The target is a ComEA family DNA-binding protein from Wohlfahrtiimonas.

Target sequence: MKIIKIATFLLATLGFISTASALNINTADAPTLSAELKGIGMTKAEAIVSFRTEHGPFSEPNDLIAVPGIGPKIIEMIQDQITFEDTNTAVSEPAQ

Starting nanobody, numbered sequentially rather than by an antibody scheme: EVQLVESGGGLVQAGGSLRLSCVASGIDISNDQLAWYRQPPGNERDWVATIDLDLTAYADSVKGRFTVSRDNAKNTLYLQMNSLEPEDTATYYCWDYDNDIWGQGTLVTVSS

The two are predicted to dock like this:
Amino acid sequence: MKIIKIATFLLATLGFISTASALNINTADAPTLSAELKGIGMTKAEAIVSFRTEHGPFSEPNDLIAVPGIGPKIIEMIQDQITFEDTNTAVSEPAQ
Amino acid sequence: EVQLVESGGGLVQAGGSLRLSCVASGIDISNDQLAWYRQPPGNERDWVATIDLDLTAYADSVKGRFTVSRDNAKNTLYLQMNSLEPEDTATYYCWDYDNDIWGQGTLVTVSS
């Protein structure tokens, strides 16, 4: 007897998926970027927003060197704080 | 007399290749964030590619076709452009972010 239940009954997403929401670098506004990201002041945050508006979204952390003044050191500091797609799906069940 | 001088532009047929050079004088670009931008006729300047240390990034429109590189011994930034399309027609500029210096530009014309 092997009823393989999909983890659809794991409601851990509510309290167990820490809402340590990574900041979506492609949608967050400049004030949010500057408040949340170490090494990113308002000038760099505005440059991020301007760049993605003119040239399209970023796909991976290293793409950020395209923004003037964002280099490997800054990327290393922030890469664990950002995402390139929305990750805060409001689902009661894990979808992985 | 700090300057960046681009060269290697010209007229090329679609599908062809060009290699642009940007030679720096009066500064050492070895550790600088360097970029290529292009300005199509009648349009705003667009980002093409960046190199910082060993990291590179490319605009989606040029990924897989263009390669940015640097020769620190020659104090020179390169852009290898392959599989050129008419939409690549532009004046290409190199930029040193750390020193805030632009080159004068080199014109690339891609004919169909």

Every structure here is computed, and every verdict on binding comes from scoring those modelled interfaces, not from measurement.

## Trial 1: D52G

What happens if D52, in the nanobody's CDR2, becomes glycine? D52G scores far below the starting design, which is our reference until something improves on it. D52 rests against target P72, and with glycine there the complex cannot be modelled with confidence. Removing the whole side chain may both cost that contact and loosen the loop.

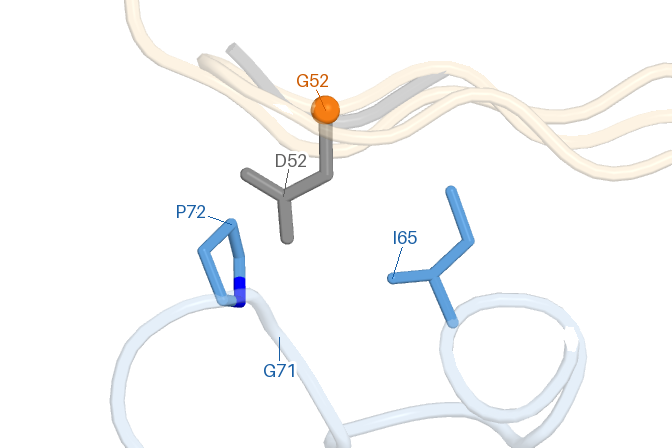
D52G overlaid on the reference pose near target I65, G71 and P72, with the old side chain gray, the new one orange and target residues blue. Each close-up shows one of several predicted models, with close polar atoms joined by dashes; the text goes by what most predictions agree on, which may be fewer bonds.

## Trial 2: A57E

Can CDR2 take a glutamate at position 57? A57E is predicted to diminish binding sharply, and no reliable pose emerges. The original alanine lies against target D63 and I65. Glutamate would bring extra bulk to that spot and put a negative charge beside an aspartate, and either could be responsible.

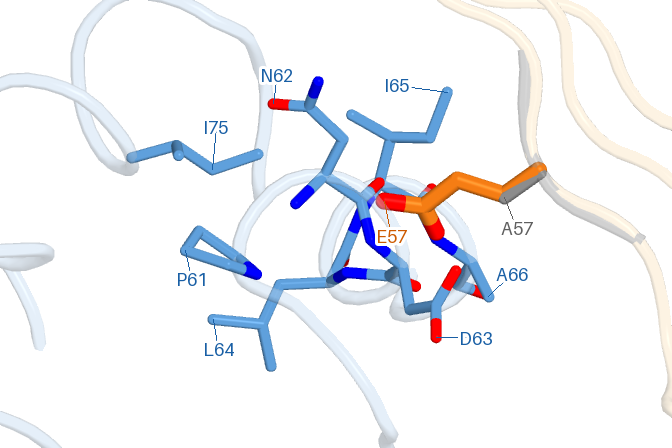
A57E overlaid on the reference pose, with target N62, D63, I65 and A66.

## Trial 3: T50M

How does methionine fare in place of T50 in CDR2? The calculation strongly disfavors T50M. The short, branched threonine touches target I65, whereas the variant has no dependable placement. Methionine is more hydrophobic, but it may simply be too long for the space.

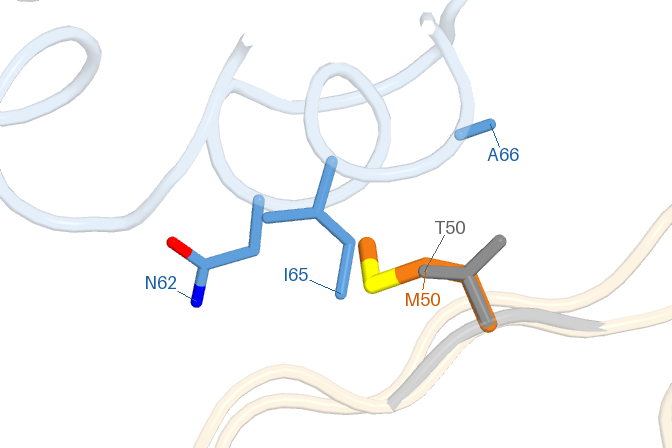
T50M overlaid on the reference pose, beside target N62, I65 and A66.

## Trial 4: L55F

What does an aromatic ring do at CDR2 position 55? L55F is expected to reduce affinity greatly. Leucine nestles among target N62, I65 and P72, and a broad, rigid ring may not fit the same hollow. That remains an inference, since the variant's pose is uncertain.

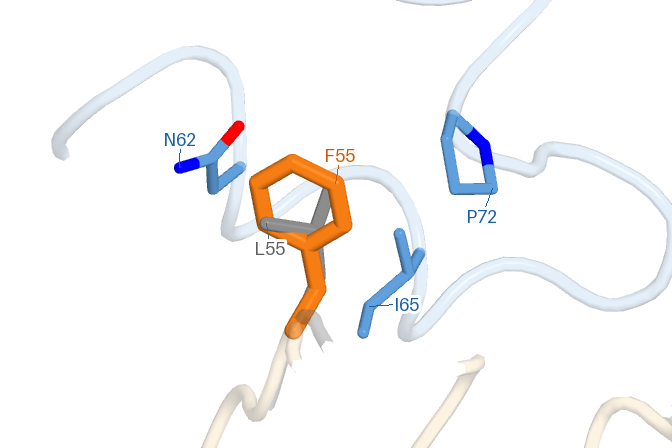
L55F overlaid on the reference pose, among target N62, I65 and P72.

## Trial 5: Q33L

Could leucine stand in for Q33 in CDR1? Q33L scores far below the reference and yields no trustworthy complex. The glutamine hydrogen-bonds to the backbone of target I65, G69 and I70, where a helix runs into a loop. Leucine is similar in size but cannot hydrogen-bond through its side chain, so it would probably leave those backbone groups without a partner.

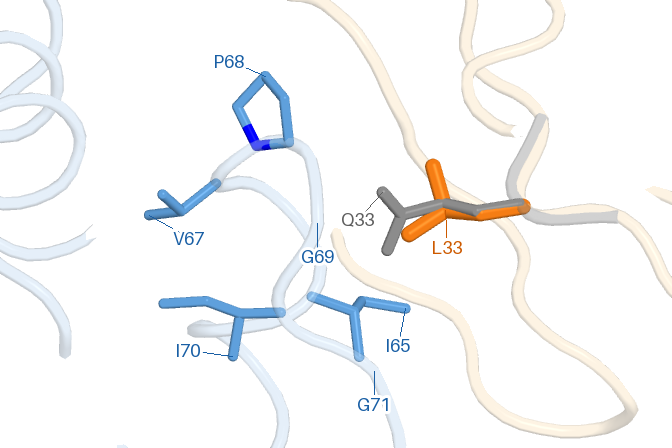
Q33L overlaid on the reference pose, next to target I65, G69 and I70.

## Trial 6: L55G

What if position 55 has no side chain at all? A steep drop in binding is predicted for L55G, and the model settles on no clear arrangement. Glycine has nothing to replace leucine's contacts with target N62, I65 and P72, so it would presumably leave a gap.

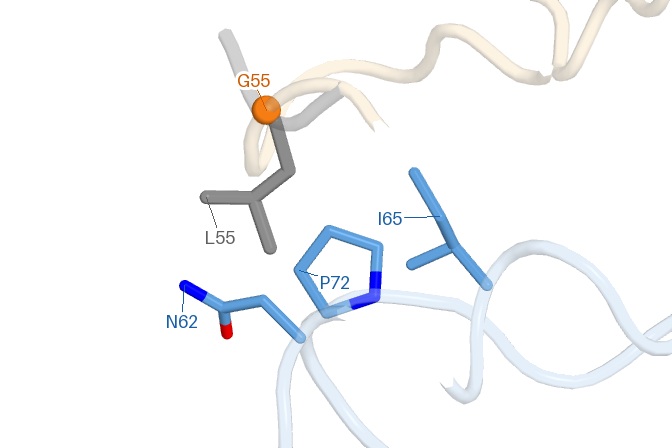
L55G overlaid on the reference pose, with target N62, I65 and P72.

## Trial 7: W95M

Is methionine a substitute for W95 in CDR3? W95M is heavily disfavored by the calculation, with no convincing pose. The tryptophan lies against target P68, and aromatic faces often pair well with proline rings. A flexible methionine lacks that flat surface and may also support the binder's own loop less well.

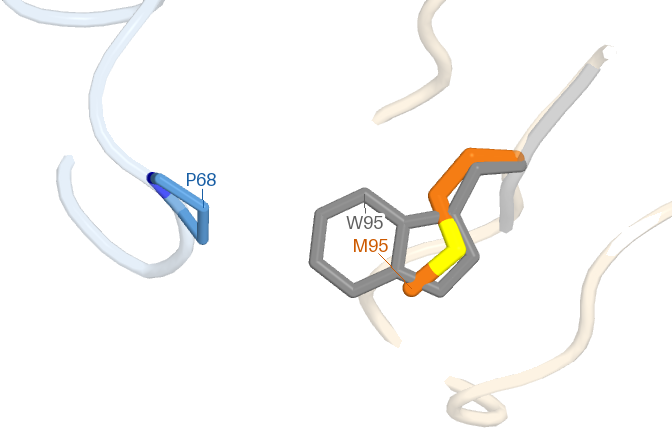
W95M overlaid on the reference pose, beside target P68.

## Trial 8: L55I

Does it matter if L55 becomes its isomer, isoleucine? L55I is expected to reduce affinity markedly, again without a reliable pose. Isoleucine matches leucine in size but branches closer to the backbone. Together with the phenylalanine and glycine results, this suggests that the site formed by target N62, I65 and P72 selects for shape as well as hydrophobicity.

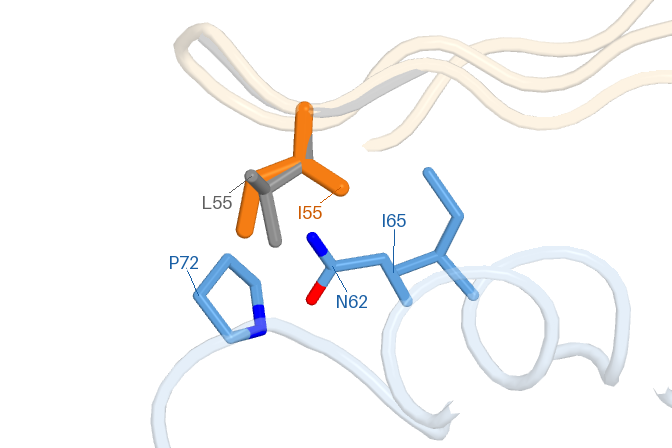
L55I overlaid on the reference pose, among target N62, I65 and P72.

## Trial 9: I51E

How is a charge received at CDR2 position 51? I51E is predicted to diminish binding severely, and the complex becomes uncertain. I51 only grazes target I65, so lost contact is a poor explanation. This position commonly faces into a nanobody's core, where a charge could unsettle CDR2.

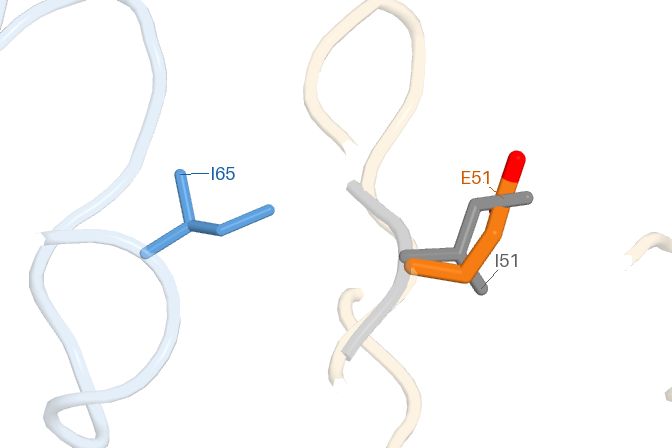
I51E overlaid on the reference pose, near target I65.

## Trial 10: A57H

What about histidine at position 57? A57H also scores far below the reference, with no credible placement. Histidine carries no negative charge, so repulsion from target D63 cannot account for both this result and A57E. The simpler reading is that alanine fits against target D63 and I65 because it is small.

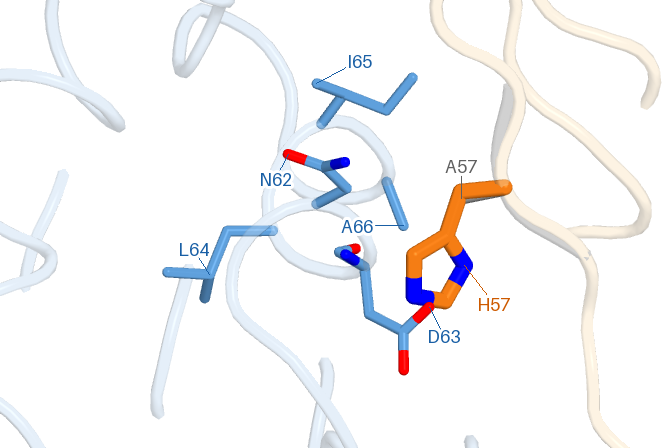
A57H overlaid on the reference pose, with target N62, D63, I65 and A66.

## Trial 11: L53G

What follows when L53 in CDR2 becomes glycine? L53G is predicted to boost binding, and it becomes the new reference. Leucine touched target P72, while glycine makes no lasting contact with the target, so the contacts do not explain the gain. Perhaps glycine lets the CDR2 turn adopt a more comfortable backbone shape.

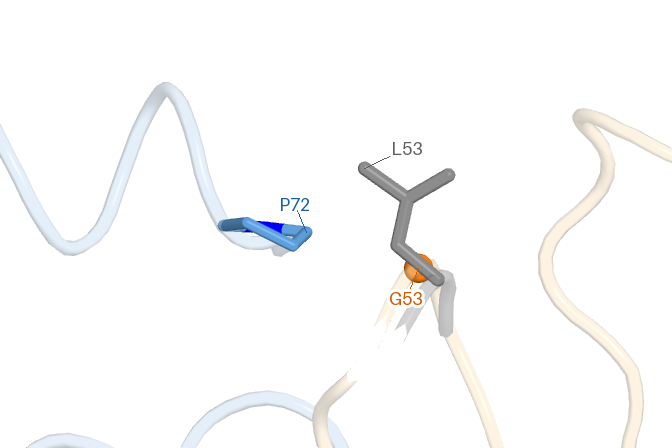
L53G near target P72.

## Trial 12: Q33W and T50F

Can CDR1 and CDR2 each accept an aromatic residue? Q33W with T50F is strongly disfavored by the calculation, and no dependable pose is found. Tryptophan is unlikely to reproduce glutamine's hydrogen bonds to the backbone of target I65, G69 and I70, and phenylalanine may crowd target I65 where threonine fitted. Because the mutations come together, we cannot say how much each contributes.

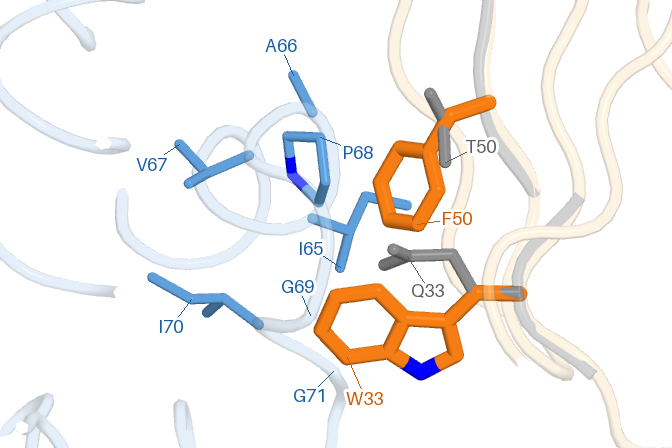
Q33W and T50F overlaid on the reference pose, along the target stretch from I65 to G71.

## Trial 13: Y97M

What does replacing Y97 in CDR3 with methionine do? Y97M is expected to reduce affinity substantially, and its position on the target is unresolved. Tyrosine covers P68 and G69 of the target loop. That proline and glycine surface probably suits a flat ring better than a flexible chain.

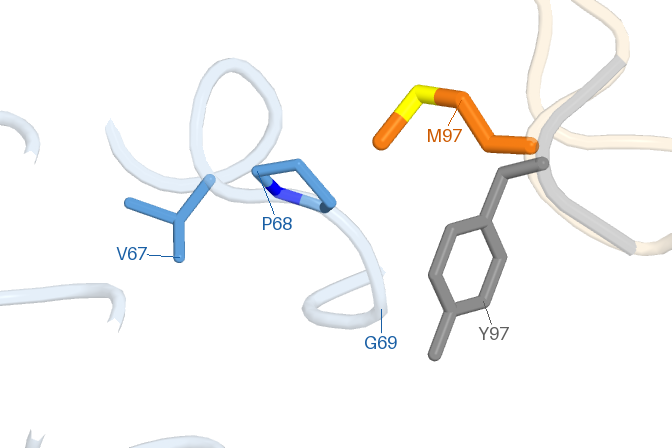
Y97M overlaid on the reference pose, beside target V67, P68 and G69.

## Trial 14: D28T and D52A

What comes of replacing two aspartates, one in CDR1 and one in CDR2? D28T with D52A scores above the reference, and both mutations are carried forward alongside L53G. Position 28 has no persistent target contact before or after. At position 52, alanine keeps the contact with target P72 and also reaches target I65.

A methyl group plausibly suits these nonpolar neighbors better than a carboxylate does, while offering contact and backbone restraint that glycine could not. Still, neither mutation is tested alone, so the gain belongs to the pair.

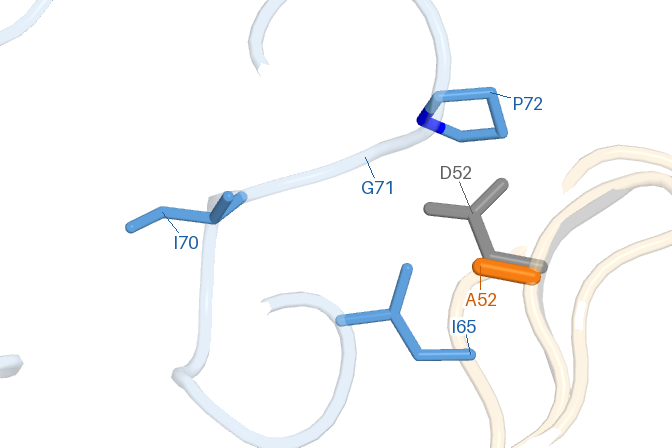
D52A with target I65, I70, G71 and P72.

## Trial 15: Y97K

How does lysine do at position 97? The calculation disfavors Y97K by a wide margin. Lysine still touches target P68 and forms a hydrogen bond to the backbone of target V67, but it gives up tyrosine's contact with target G69. Meanwhile, binder Q33 loses the backbone hydrogen bonds that it makes in this reference to target I65, V67 and G69. As with methionine, the missing ring may be the cause: tyrosine could help seat the target loop where Q33 can reach it.

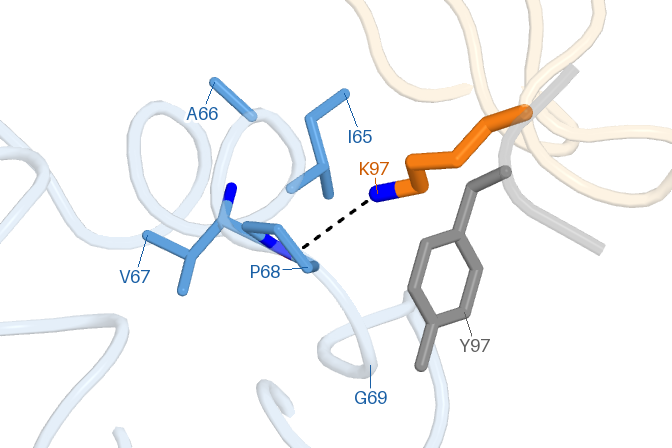
Y97K beside the target stretch from I65 to G69.

## Trial 16: L55G

Does L55G behave differently now that its CDR2 neighbors have changed? It scores below the reference, though the drop is less severe than before. Where leucine met target N62, I65 and P72, glycine only brushes the last two. A salt bridge appears between binder K63 and target D63, but it apparently does not make up for the lost packing, and leucine stays.

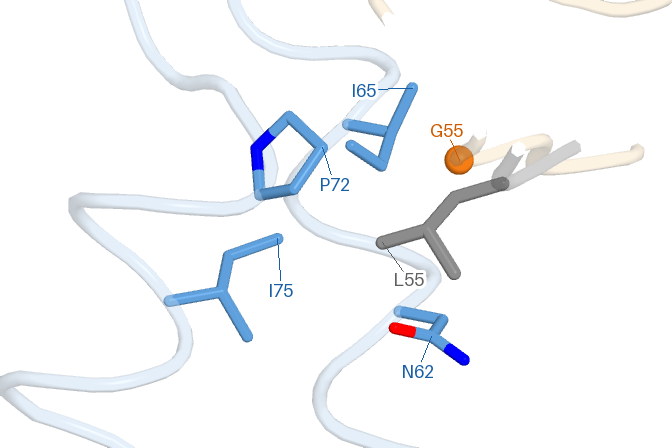
L55G with target N62, I65, P72 and I75.

## Trial 17: N99R

What is the effect of arginine in place of N99 in CDR3? N99R is expected to enhance affinity, and it joins the reference. Neither asparagine nor arginine holds a contact with the target, but nearby binder Y97 changes partners. It leaves target G69, settles against target A66 and V67, and gains a hydrogen bond to the A66 backbone. The benefit therefore seems indirect, perhaps through a change in how CDR3 presents the tyrosine.

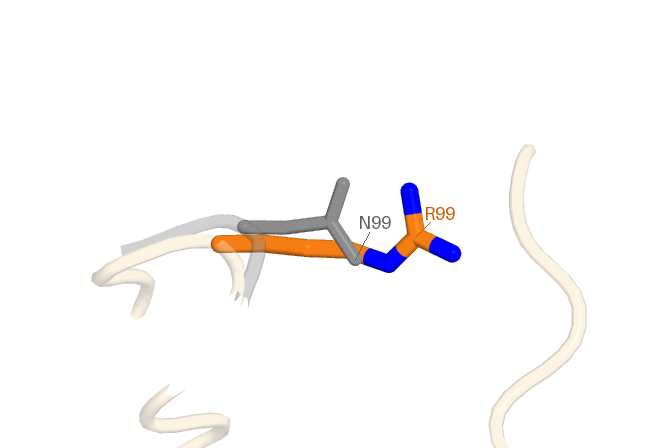
N99R, with no target residue close enough to be drawn.

## Trial 18: A57L

Would a purely hydrophobic side chain suit position 57? A57L is predicted to diminish binding drastically, leaving no reliable pose. Acidic, aromatic and aliphatic replacements have now all fared poorly here. Each is larger than alanine, which points to a shortage of room against target D63 and I65.

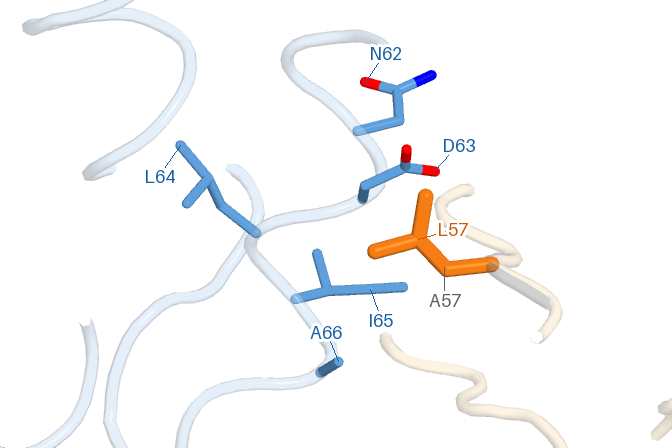
A57L overlaid on the reference pose, with target N62, D63, I65 and A66.

## Trial 19: I51V

What if I51 is shortened to valine? I51V scores about level with the reference, so isoleucine is kept. Both residues make only glancing contact with target I65. Set beside I51E, this suggests that hydrophobic character matters more here than exact length.

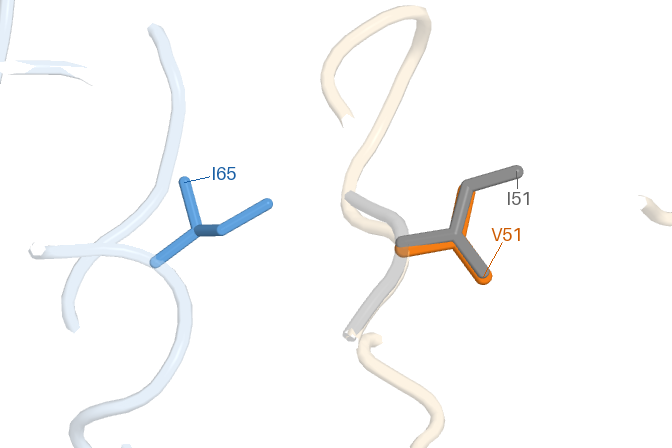
I51V near target I65.

## What the target asks of a binder

The best design is the one from trial 17, carrying D28T, D52A, L53G and N99R. It scores far above the starting nanobody, and its interface is predicted with confidence.

Final sequence: EVQLVESGGGLVQAGGSLRLSCVASGITISNDQLAWYRQPPGNERDWVATIAGDLTAYADSVKGRFTVSRDNAKNTLYLQMNSLEPEDTATYYCWDYDRDIWGQGTLVTVSS

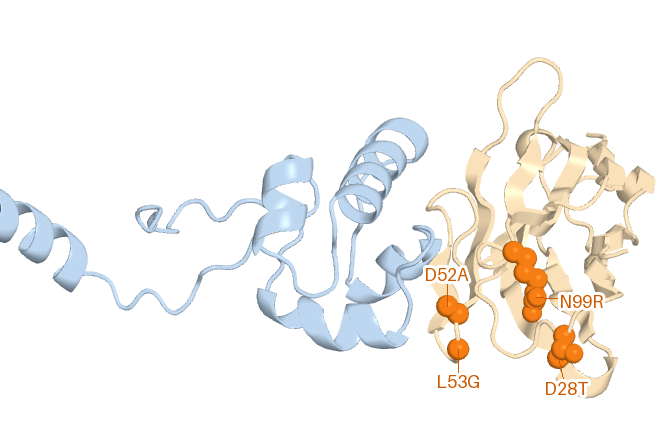
The final complex, with the target in pale blue, the binder in pale orange and the side chains that differ from the start as orange spheres.

The predictions favor a close fit around target I65 and the loop that follows it. Binder Q33 supplies a polar amide that hydrogen-bonds to the backbone of target I65, V67, G69 and I70. Binder Y97 lays an aromatic ring against target A66, V67 and P68 and hydrogen-bonds to the A66 backbone. Tryptophan is also preferred to methionine at binder position 95, although its initial contact with target P68 is not among the main ones in the final model.

In CDR2, the calculation favors compact residues around target I65: threonine at 50 and alanine at 57, with alanine at 52 supported only together with D28T. Position 55 calls for leucine to fit among target N62, I65 and P72, and position 51 for a hydrophobic side chain. From the framework, W47 lies against target F51, H55 and A66, and D46 hydrogen-bonds to target H55, though neither is varied here. Glycine at 53 and arginine at 99 are favored without steady target contacts of their own.

In the binder, the predictions argue against added bulk at 50 or 57, a negative charge at 51, glycine at 52, reshaping or removing the leucine at 55, and giving up the amide at 33 or the aromatic rings at 95 and 97.